The target is a phage terminase from Klebsiella, or possibly one domain of it. The site is a largely helical surface that mixes hydrophobic, polar and charged side chains, together with the nearby N-terminus.

Target sequence: MLTPAQRHFQKVMAERRGISDERDAETRTAHEQILFRLHMHKSSLSQIQSRQAKAAVKASILPEFQGWIDGTIEGDSGRADPVITTLMVWAVDCSDYALALRIGRYVVKHGLRHAG

The starting binder is an antibody Fv: VH: DVQLQESGPSLVKPSQTLSLTCSVTGDVIHGPSQSWIRKFPGNRLEYMGYVLYDGFLPYNPSLKSRISITRDTSKNQYYLDLNSVTTEDTATYYCANNDDLYWGQGTLVTVSA VL: DIVLTQSPATLSVTPGNSVSLSCRASQSTGWAAHWYQQKSHESPRLLIKYANTKPSGIPSRFSGSGSGTDFTLSINSVETEDFGMYFCQQSMSWPLTFGGGTKLEIK

In silico complex, binder last:
């Protein structure tokens, strides 16, 4: 879905967000965009009743966020981010345990909590 | 099927607050995201705000702090307030279900002295 | 904001002929582009979602194609009830944006 340039931008913004303050308009806008994408997917998933069908859709969604995941983990800031914690849960739900462990180690290292 | 209907005043004076209600009926169960869209004279459409299923509520930055969207889930109603209107806010206002096919009928709101 | 440019602005066609409407995005939307029809005195109606998927009830003569920045709505054998405005819309980035529209009118 995303182009390589879009994925790279996503990664750079996620990494930079970890060291920026809240007045950095570019990283704030990027985070708002990724939050928008996440919430669009949550809305779509809410209309699916089967856990197996949801898991398949989650597996198809996760690649869209690969740049954000990479940038957040490589930046290693531990800044609170509902996106990264939601993606960890979705990785578990679709049995992508390699991804779930990768995100999980970051989450545990920084003591992050999933909001919902 | 889902049906949406906008209601509110058709005439608002400059500097006042435009207030509209979207009433949703039919098979609306925790599902569809709701949005407010307006169509200006000359066929330009603008998304004003978008209420996602989980309550996430982005507003169009062009409306800045003038816009407020709230909801009453017990009544299946969504409310739009647009503060400090000018004649440039004259448009047909729609509520719509962004996860589904349906738009309300639209309501023309004219802002004039 | 992602700007959607629709062309042509007006398309005159004799019923029975086929047409293609173009929508070009200022940056990639992936497959998150959609098409709406609005006839006179009616509300917009979703025709195509996610570039090429038809909701239930949309006639087979409508189809969509494209990805990234270039999207096309095709109407095979235009019928008289098809005349009106057609808008593309993207949902990749907030704010969601519409194109300026293409008016389909009788030749």
């Amino acid at each position: 879905m995303l182009t390589p340039a879009q994925r790279h931008f996503q990664k750079v913004m996620a990494e930079r967000r970890g060291i920026s303050d809240e007045r950095d308009a570019e990283t704030r806008t990027a985070h708002e965009q990724i939050l928008f994408r996440l919430h669009m997917h949550k809305s779509s998933l809410s209309q699916i009743q089967s856990r197996q069908a949801k898991a398949a859709v989650k597996a198809s969604i996760l690649p869209e966020f690969q740049g954000w995941i990479d940038g957040t983990i490589e930046g290693d800031s531990g800044r609170a981010d509902p996106v990264i914690t939601t993606l960890m849960v979705w990785a578990v739900d679709c049995s992508d345990y390699a991804l779930a462990l990768r995100i999980g180690r970051y989450v545990v290292k920084h003591g992050l909590r999933h909001a919902g | 099927d889902v049906q949406l209907q906008e209601s509110g005043p058709s005439l608002v004076k400059p500097s006042q607050t435009l207030s509209l209600t979207c009433s949703v009926t039919g098979d609306v169960i925790h599902g569809p995201s709701q949005s407010w869209i307006r169509k200006f004279p000359g066929n330009r459409l603008e998304y004003m705000g978008y209420v996602l299923y989980d309550g996430f509520l982005p507003y169009n930055p062009s409306l800045k702090s003038r816009i407020s969207i709230t909801r009453d889930t017990s009544k299946n109603q969504y409310y739009l307030d647009l503060n400090s209107v000018t004649t440039e806010d004259t448009a047909t206002y729609y509520c719509a279900n962004n996860d589904d096919l349906y738009w309300g009928q639209g309501t023309l709101v004219t802002v004039s002295a | 904001d992602i700007v959607l440019t629709q062309s042509p602005a007006t398309l005159s066609v004799t019923p029975g002929n086929s047409v293609s409407l173009s929508c070009r995005a200022s940056q990639s939307t992936g497959w998150a582009a959609h098409w709406y029809q609005q006839k006179s005195h009616e509300s917009p109606r979703l025709l195509i979602k996610y570039a090429n998927t038809k909701p239930s009830g949309i006639p087979s003569r409508f189809s969509g194609s494209g990805s990234g920045t270039d999207f096309t709505l095709s109407i095979n054998s235009v019928e008289t009830e098809d005349f009106g405005m057609y808008f593309c819309q993207q949902s990749m980035s907030w704010p969601l944006t519409f194109g300026g529209g293409t008016k389909l009118e009788i030749k």

Binder residues carry the prefix H: or L: for the heavy or light chain, target residues carry none, and numbering is sequential along each chain. All the structures and binding effects described here are computed, and none is measured.

At the start, CDR-H2 lies against L35, F36, H39 and M40 and reaches S43 and S46. CDR-L3 meets L2, Q33, F36 and R37, while CDR-L1 touches M1 and Q6. Each variant is built on the running best and compared with it.

Q: What does H:P32I/H:D99N/L:A32D do to the starting design?

A: Predicted binding is stronger, and this becomes the running best. L:A32 had no lasting contact, whereas L:D32 forms a salt bridge with R37. The heavy-chain mutations give up a faint touch on Q47 and a hydrogen bond to S43. The new charge pair is a plausible source of the gain, although it is not tested alone.

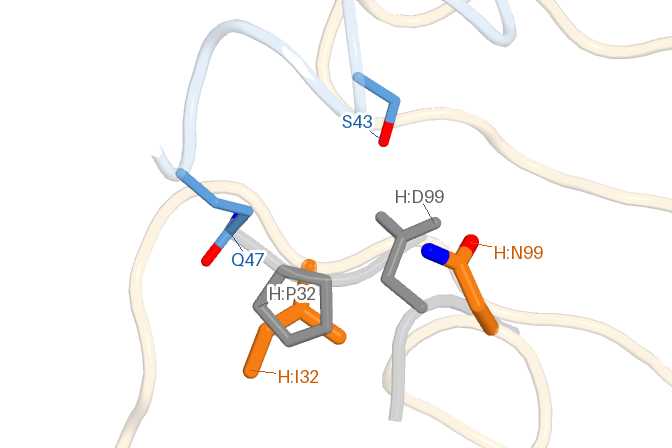
H:D99N and H:P32I near S43 and Q47, with old side chains gray, new ones orange and target residues blue. Only one of the repeated predictions is pictured each time, with dashes for its possible hydrogen bonds; the description keeps to bonds found in a majority of the models.

Q: What happens with H:F56N, in CDR-H2?

A: Predicted affinity falls sharply. The phenylalanine ring rests on L35, F36 and H39, and with asparagine the antibody can no longer be placed reliably. A small polar amide probably cannot cover this hydrophobic and aromatic patch.

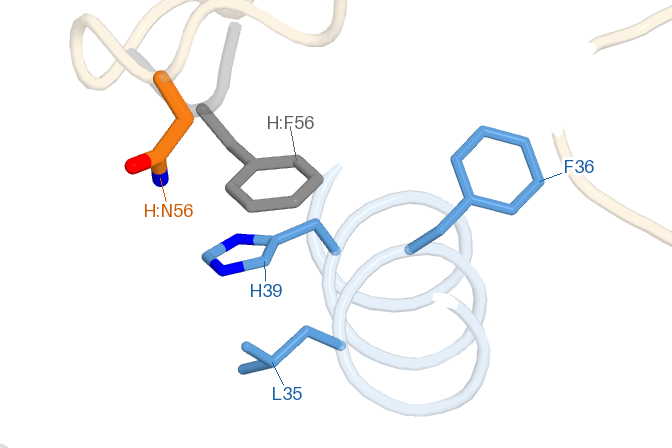
H:F56N, laid onto the earlier pose, with L35, F36 and H39.

Q: How does L:M92H fare in CDR-L3?

A: Computed binding goes down. The methionine sits against L2, and the histidine variant has no dependable pose. A stiff, polar ring may fit beside that leucine less well than a flexible chain does.

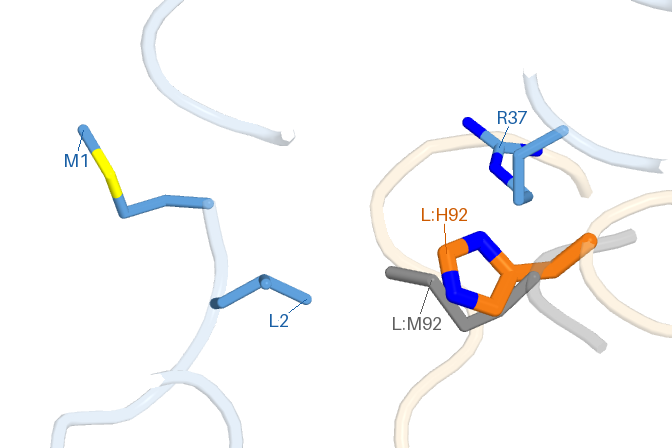
L:M92H with M1, L2 and R37.

Q: What follows from H:F56Q/L:S28T/L:S93N?

A: The modelled interface deteriorates greatly, and the pose becomes uncertain. The original residues supplied the ring on L35, F36 and H39, a backbone hydrogen bond from L:S28 to Q6, and a hydrogen bond from L:S93 to Q33. Losing the ring is the likeliest cause, given H:F56N, but the other mutations may contribute.

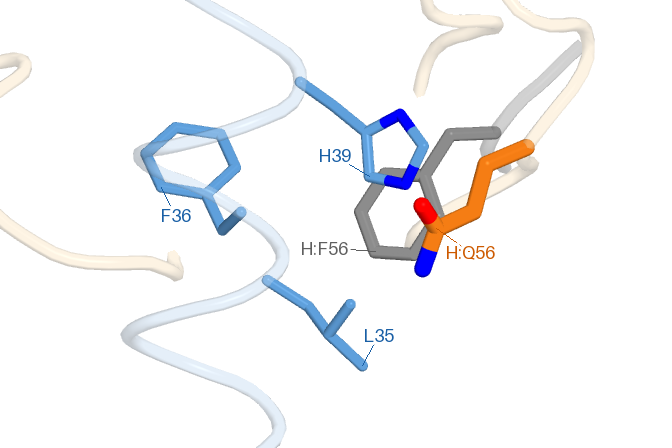
H:F56Q, superimposed on the earlier pose, with L35, F36 and H39.

Q: What is the effect of H:L52K?

A: The variant is predicted to bind much more weakly. The CDR-H2 leucine nestles against H39 and M40, while the lysine version finds no settled position. A long, positively charged side chain may be hard to accommodate here, especially with K42 on the same stretch of helix.

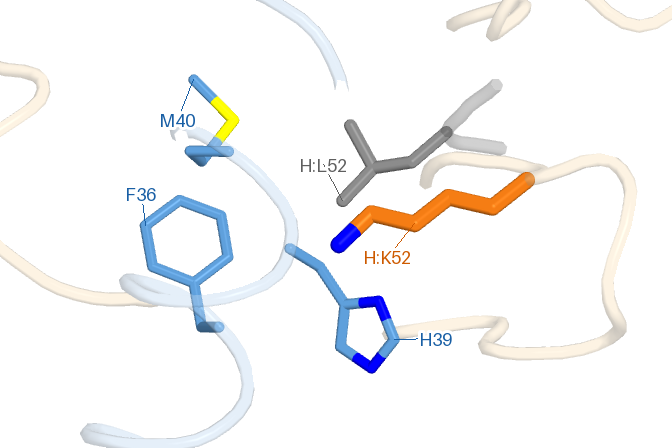
H:L52K, laid onto the earlier pose, with F36, H39 and M40.

Q: What about serine in CDR-L3, with L:M92S?

A: Predicted binding is far weaker, and the placement of the antibody is again in doubt. Serine is presumably too short to replace the methionine's contact with L2. The running best still carries only the first set of mutations.

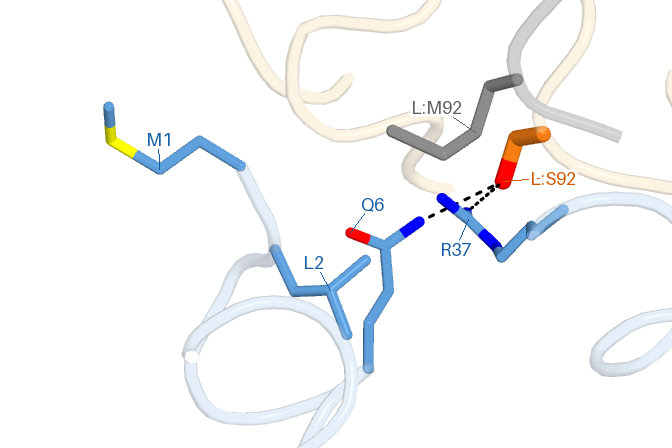
L:M92S with M1, L2, Q6 and R37.

Q: What comes of exchanging isomers with L:L96I?

A: Predicted affinity rises, and the mutation is carried forward. Both side chains press on F36 from CDR-L3, but the isoleucine branches closer to the backbone. Elsewhere, H:D54 trades packing on H39 for a salt bridge with K42, H:L52 reaches S43, and H:Y53 leaves S43 and S46. The altered shape may let the whole antibody settle a little differently on the helix.

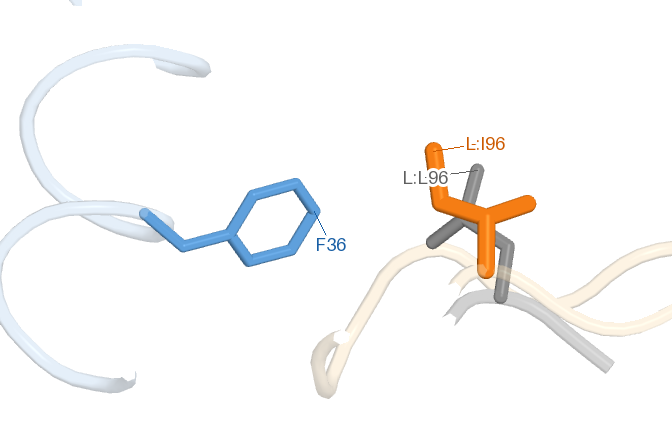
L:L96I beside F36.

Q: And an aromatic at that position, L:I96Y?

A: Computed binding goes down steeply. The isoleucine's fit against F36 gives way to a complex with no trustworthy pose. Since leucine and isoleucine both fit, the space probably suits a medium aliphatic side chain and is too tight for a phenol ring.

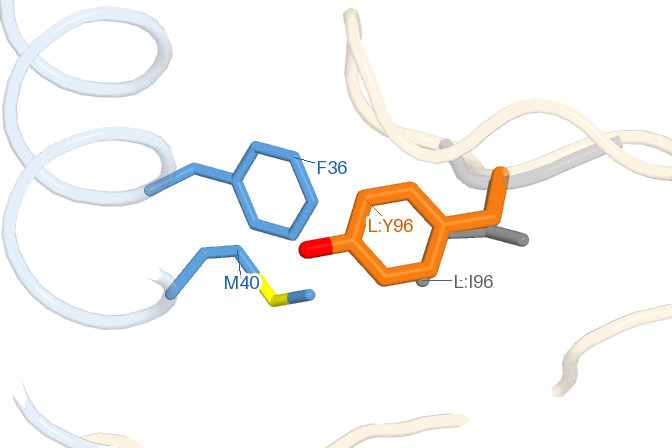
L:I96Y, superimposed on the earlier pose, with F36 and M40.

Q: How does H:N99L/L:W31M/L:M92E turn out?

A: The modelled interface deteriorates markedly. H:N99, which hydrogen-bonds to S43 in the running best, becomes a leucine lying on M40 and S43. L:M31 loses the tryptophan's contact with M1, and L:E92 exchanges packing on L2 and R37 for a salt bridge with R37. The L:S28 bond to Q6 also goes, and H:K64 comes close to the like-charged R28. The new salt bridge apparently cannot offset the release of the target's N-terminus, though no single mutation can be blamed.

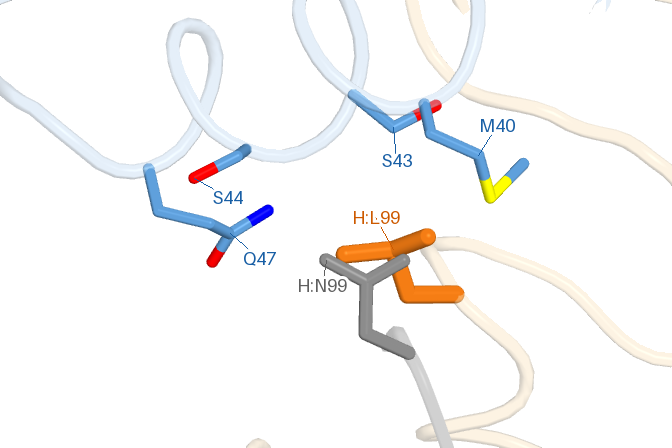
H:N99L with M40, S43, S44 and Q47.

Q: What does H:G31A/H:Y50S/L:S91G do?

A: Predicted affinity falls a long way. H:S50 loses the tyrosine's contact with M40, and H:A31 loses the glycine's faint touch on S46. L:G91 keeps the hydrogen bond to R37, which needs only the backbone. The H:D54 salt bridge with K42 and the H:L52 contact with S43 disappear too. Removing the large tyrosine ring may leave a gap, but that change is not isolated.

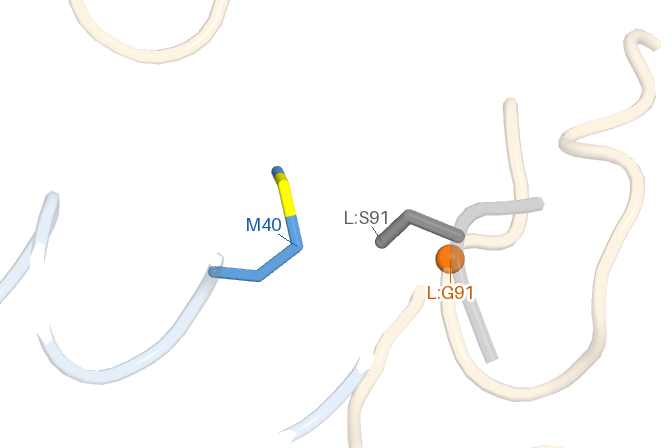
L:S91G with M40.

Q: What is the result of H:Y50W/H:F56M/L:S28T?

A: This variant is predicted to bind more weakly. Tryptophan keeps the contact with M40, but H:M56 holds only H39, where phenylalanine also covered L35 and F36. L:T28 merely brushes Q6 in place of the backbone hydrogen bond. The result suggests that being hydrophobic is not enough at H:56, and that the breadth of the ring matters.

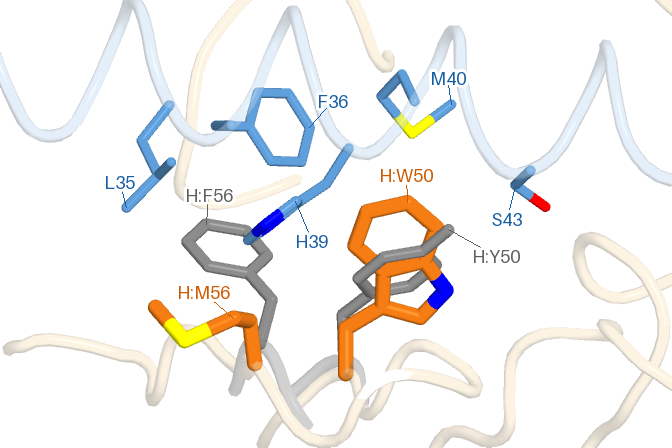
H:Y50W and H:F56M with L35, F36, H39, M40 and S43.

Q: What about three glutamines, H:L52Q/H:N99Q/L:M92Q?

A: Predicted binding is about the same, and the running best stays. H:Q52 no longer packs against S43, but it stays on H39 and hydrogen-bonds to that residue's side chain and backbone. H:Q99 keeps the bond to S43, and L:Q92 replaces packing on L2 and R37 with a backbone hydrogen bond to R37. H:Y50 shifts from M40 to F36, while light-chain bonds to Q6 and Q33 vanish. Gains and losses seem to cancel.

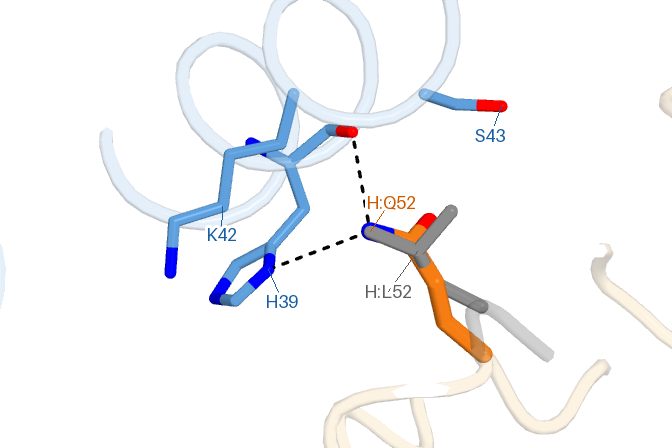
H:L52Q with H39, K42 and S43.

Q: What happens with H:L52A/H:N99P/L:Y50T?

A: The modelled interface improves, and all three mutations are kept. In CDR-H3, H:P99 gives up the hydrogen bond to S43 and sits against S43 and Q47. H:A52 only grazes H39, where leucine lay on H39 and S43, and L:T50 drops the tyrosine's hydrogen bond to S44. The L:S28 bond to Q6 is lost as well. However, H:Y50 gains F36, H:D54 packs against H39, and H:F56 extends to E32. Smaller side chains may let CDR-H2 seat more closely, and proline may stiffen CDR-H3, but their shares cannot be separated.

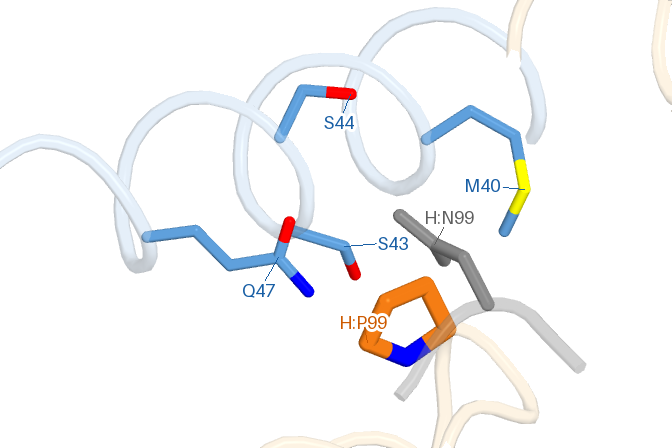
H:N99P with M40, S43, S44 and Q47.

Q: How does H:Y53D/H:L101N/L:S93V compare?

A: Computed binding goes up, making this the running best. Neither heavy-chain position has a lasting target contact before or after. L:V93 replaces the serine's hydrogen bond to Q33 with light touches on Q33 and F36. These contacts do not explain the gain.

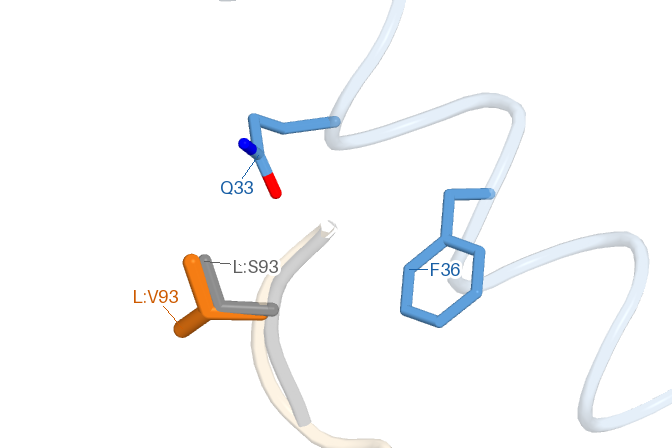
L:S93V with Q33 and F36.

Q: What does H:Y50D/H:A52P/H:F56N do to CDR-H2?

A: Predicted binding is much weaker. H:D50 hydrogen-bonds to H39 instead of resting on F36, H:P52 loses the faint H39 contact, and H:N56 retains only L35 of the phenylalanine's four partners. H:S33 and H:L57 pick up H39 and H:P58 meets E32, but the bonds from H:D54 to H39 and from L:K49 to Q47 break. Taking both rings off F36 probably costs more than these new contacts return.

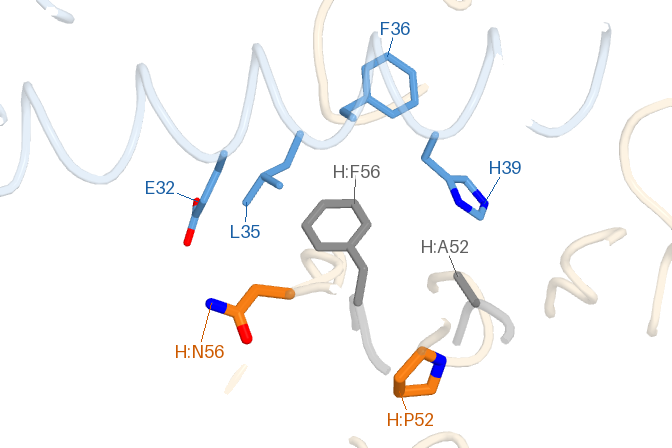
H:F56N and H:A52P with E32, L35, F36 and H39.

Q: What does H:G31A do on its own?

A: Predicted affinity is essentially unchanged, and the mutation is not kept. The CDR-H1 glycine just grazes S43, and alanine makes no persistent contact. Although the background now differs, this suggests that the large loss with H:G31A/H:Y50S/L:S91G came from the other two mutations.

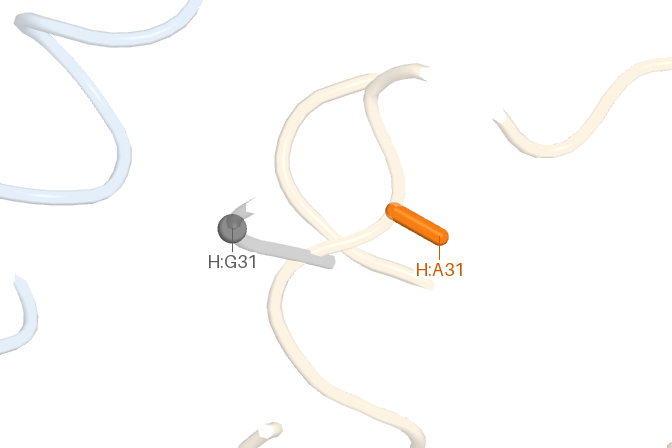
H:G31A, with the old binder laid onto the new pose and no target residue close enough to draw.

Q: What follows from H:H30L/H:D54L/L:M92W?

A: Computed binding goes down. H:L54 forfeits the aspartate's hydrogen bond to H39 and salt bridge with K42, and lies against P82 and A115 instead. H:D53 takes over both polar contacts, and H:A52 closes on H39. L:W92 packs against L2 and R37, which methionine now only skims, while H:30 has no lasting contact either way. The shift of CDR-H2 may carry a cost, but the contacts do not single out a cause.

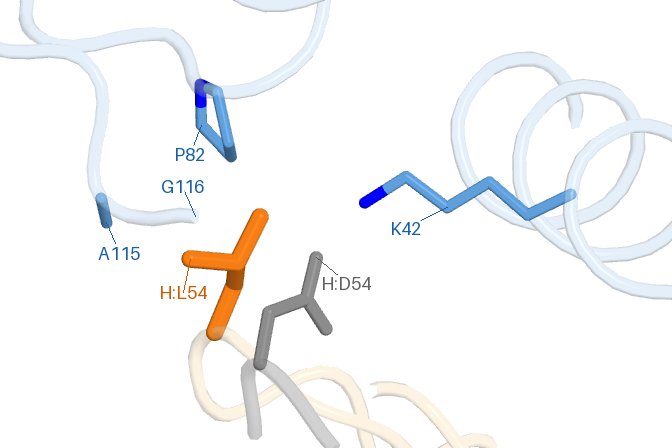
H:D54L, with the old binder laid onto the new pose, near K42, P82, A115 and G116.

The overall best is the design reached with H:Y53D/H:L101N/L:S93V. Relative to the start, it carries H:P32I/H:L52A/H:Y53D/H:D99P/H:L101N and L:A32D/L:Y50T/L:S93V/L:L96I. It is predicted to bind far more tightly, and its interface is modelled with confidence.

Final sequence: VH: DVQLQESGPSLVKPSQTLSLTCSVTGDVIHGISQSWIRKFPGNRLEYMGYVADDGFLPYNPSLKSRISITRDTSKNQYYLDLNSVTTEDTATYYCANNPDNYWGQGTLVTVSA VL: DIVLTQSPATLSVTPGNSVSLSCRASQSTGWDAHWYQQKSHESPRLLIKTANTKPSGIPSRFSGSGSGTDFTLSINSVETEDFGMYFCQQSMVWPITFGGGTKLEIK

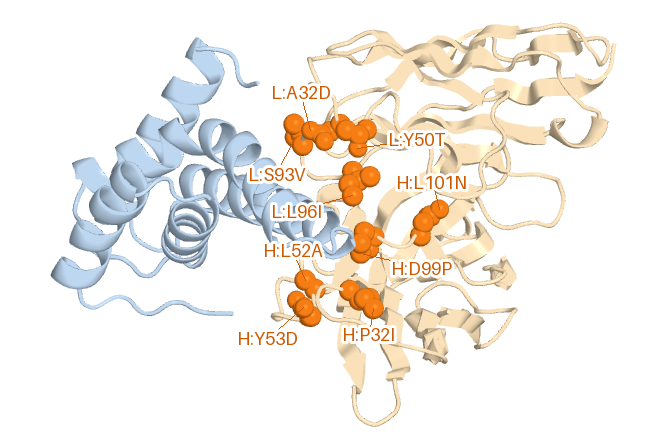
The final complex, with the target pale blue, the binder pale orange and side chains that differ from the start as orange spheres.

For this target, the predictions favor a hydrophobic core around F36, formed by the aromatic H:Y50, H:F56 and L:W94 and the aliphatic L:I96. The ring of H:F56 also spans E32, L35 and H39, and every variant that replaces it has weaker predicted binding.

Around that core, the predictions favor acidic partners for the target's basic residues: L:D32 for R37, and H:D54 for K42 and H39. The compact H:P99 rests on S43 and Q47, with H:D100 and the framework residue L:K49 hydrogen-bonding to Q47. Backbone hydrogen bonds tie L:S91 to R37 and L:W94 to Q33. A small residue is acceptable at H:52, and the flexible methionine remains the safest choice at L:92.

The predictions argue against polar amides at H:56, lysine at H:52, tyrosine at L:96, and serine or histidine at L:92. Less certainly, because the evidence comes from combined mutations, they also argue against small polar residues at H:50 and against trading hydrophobic contact for an extra hydrogen bond or salt bridge.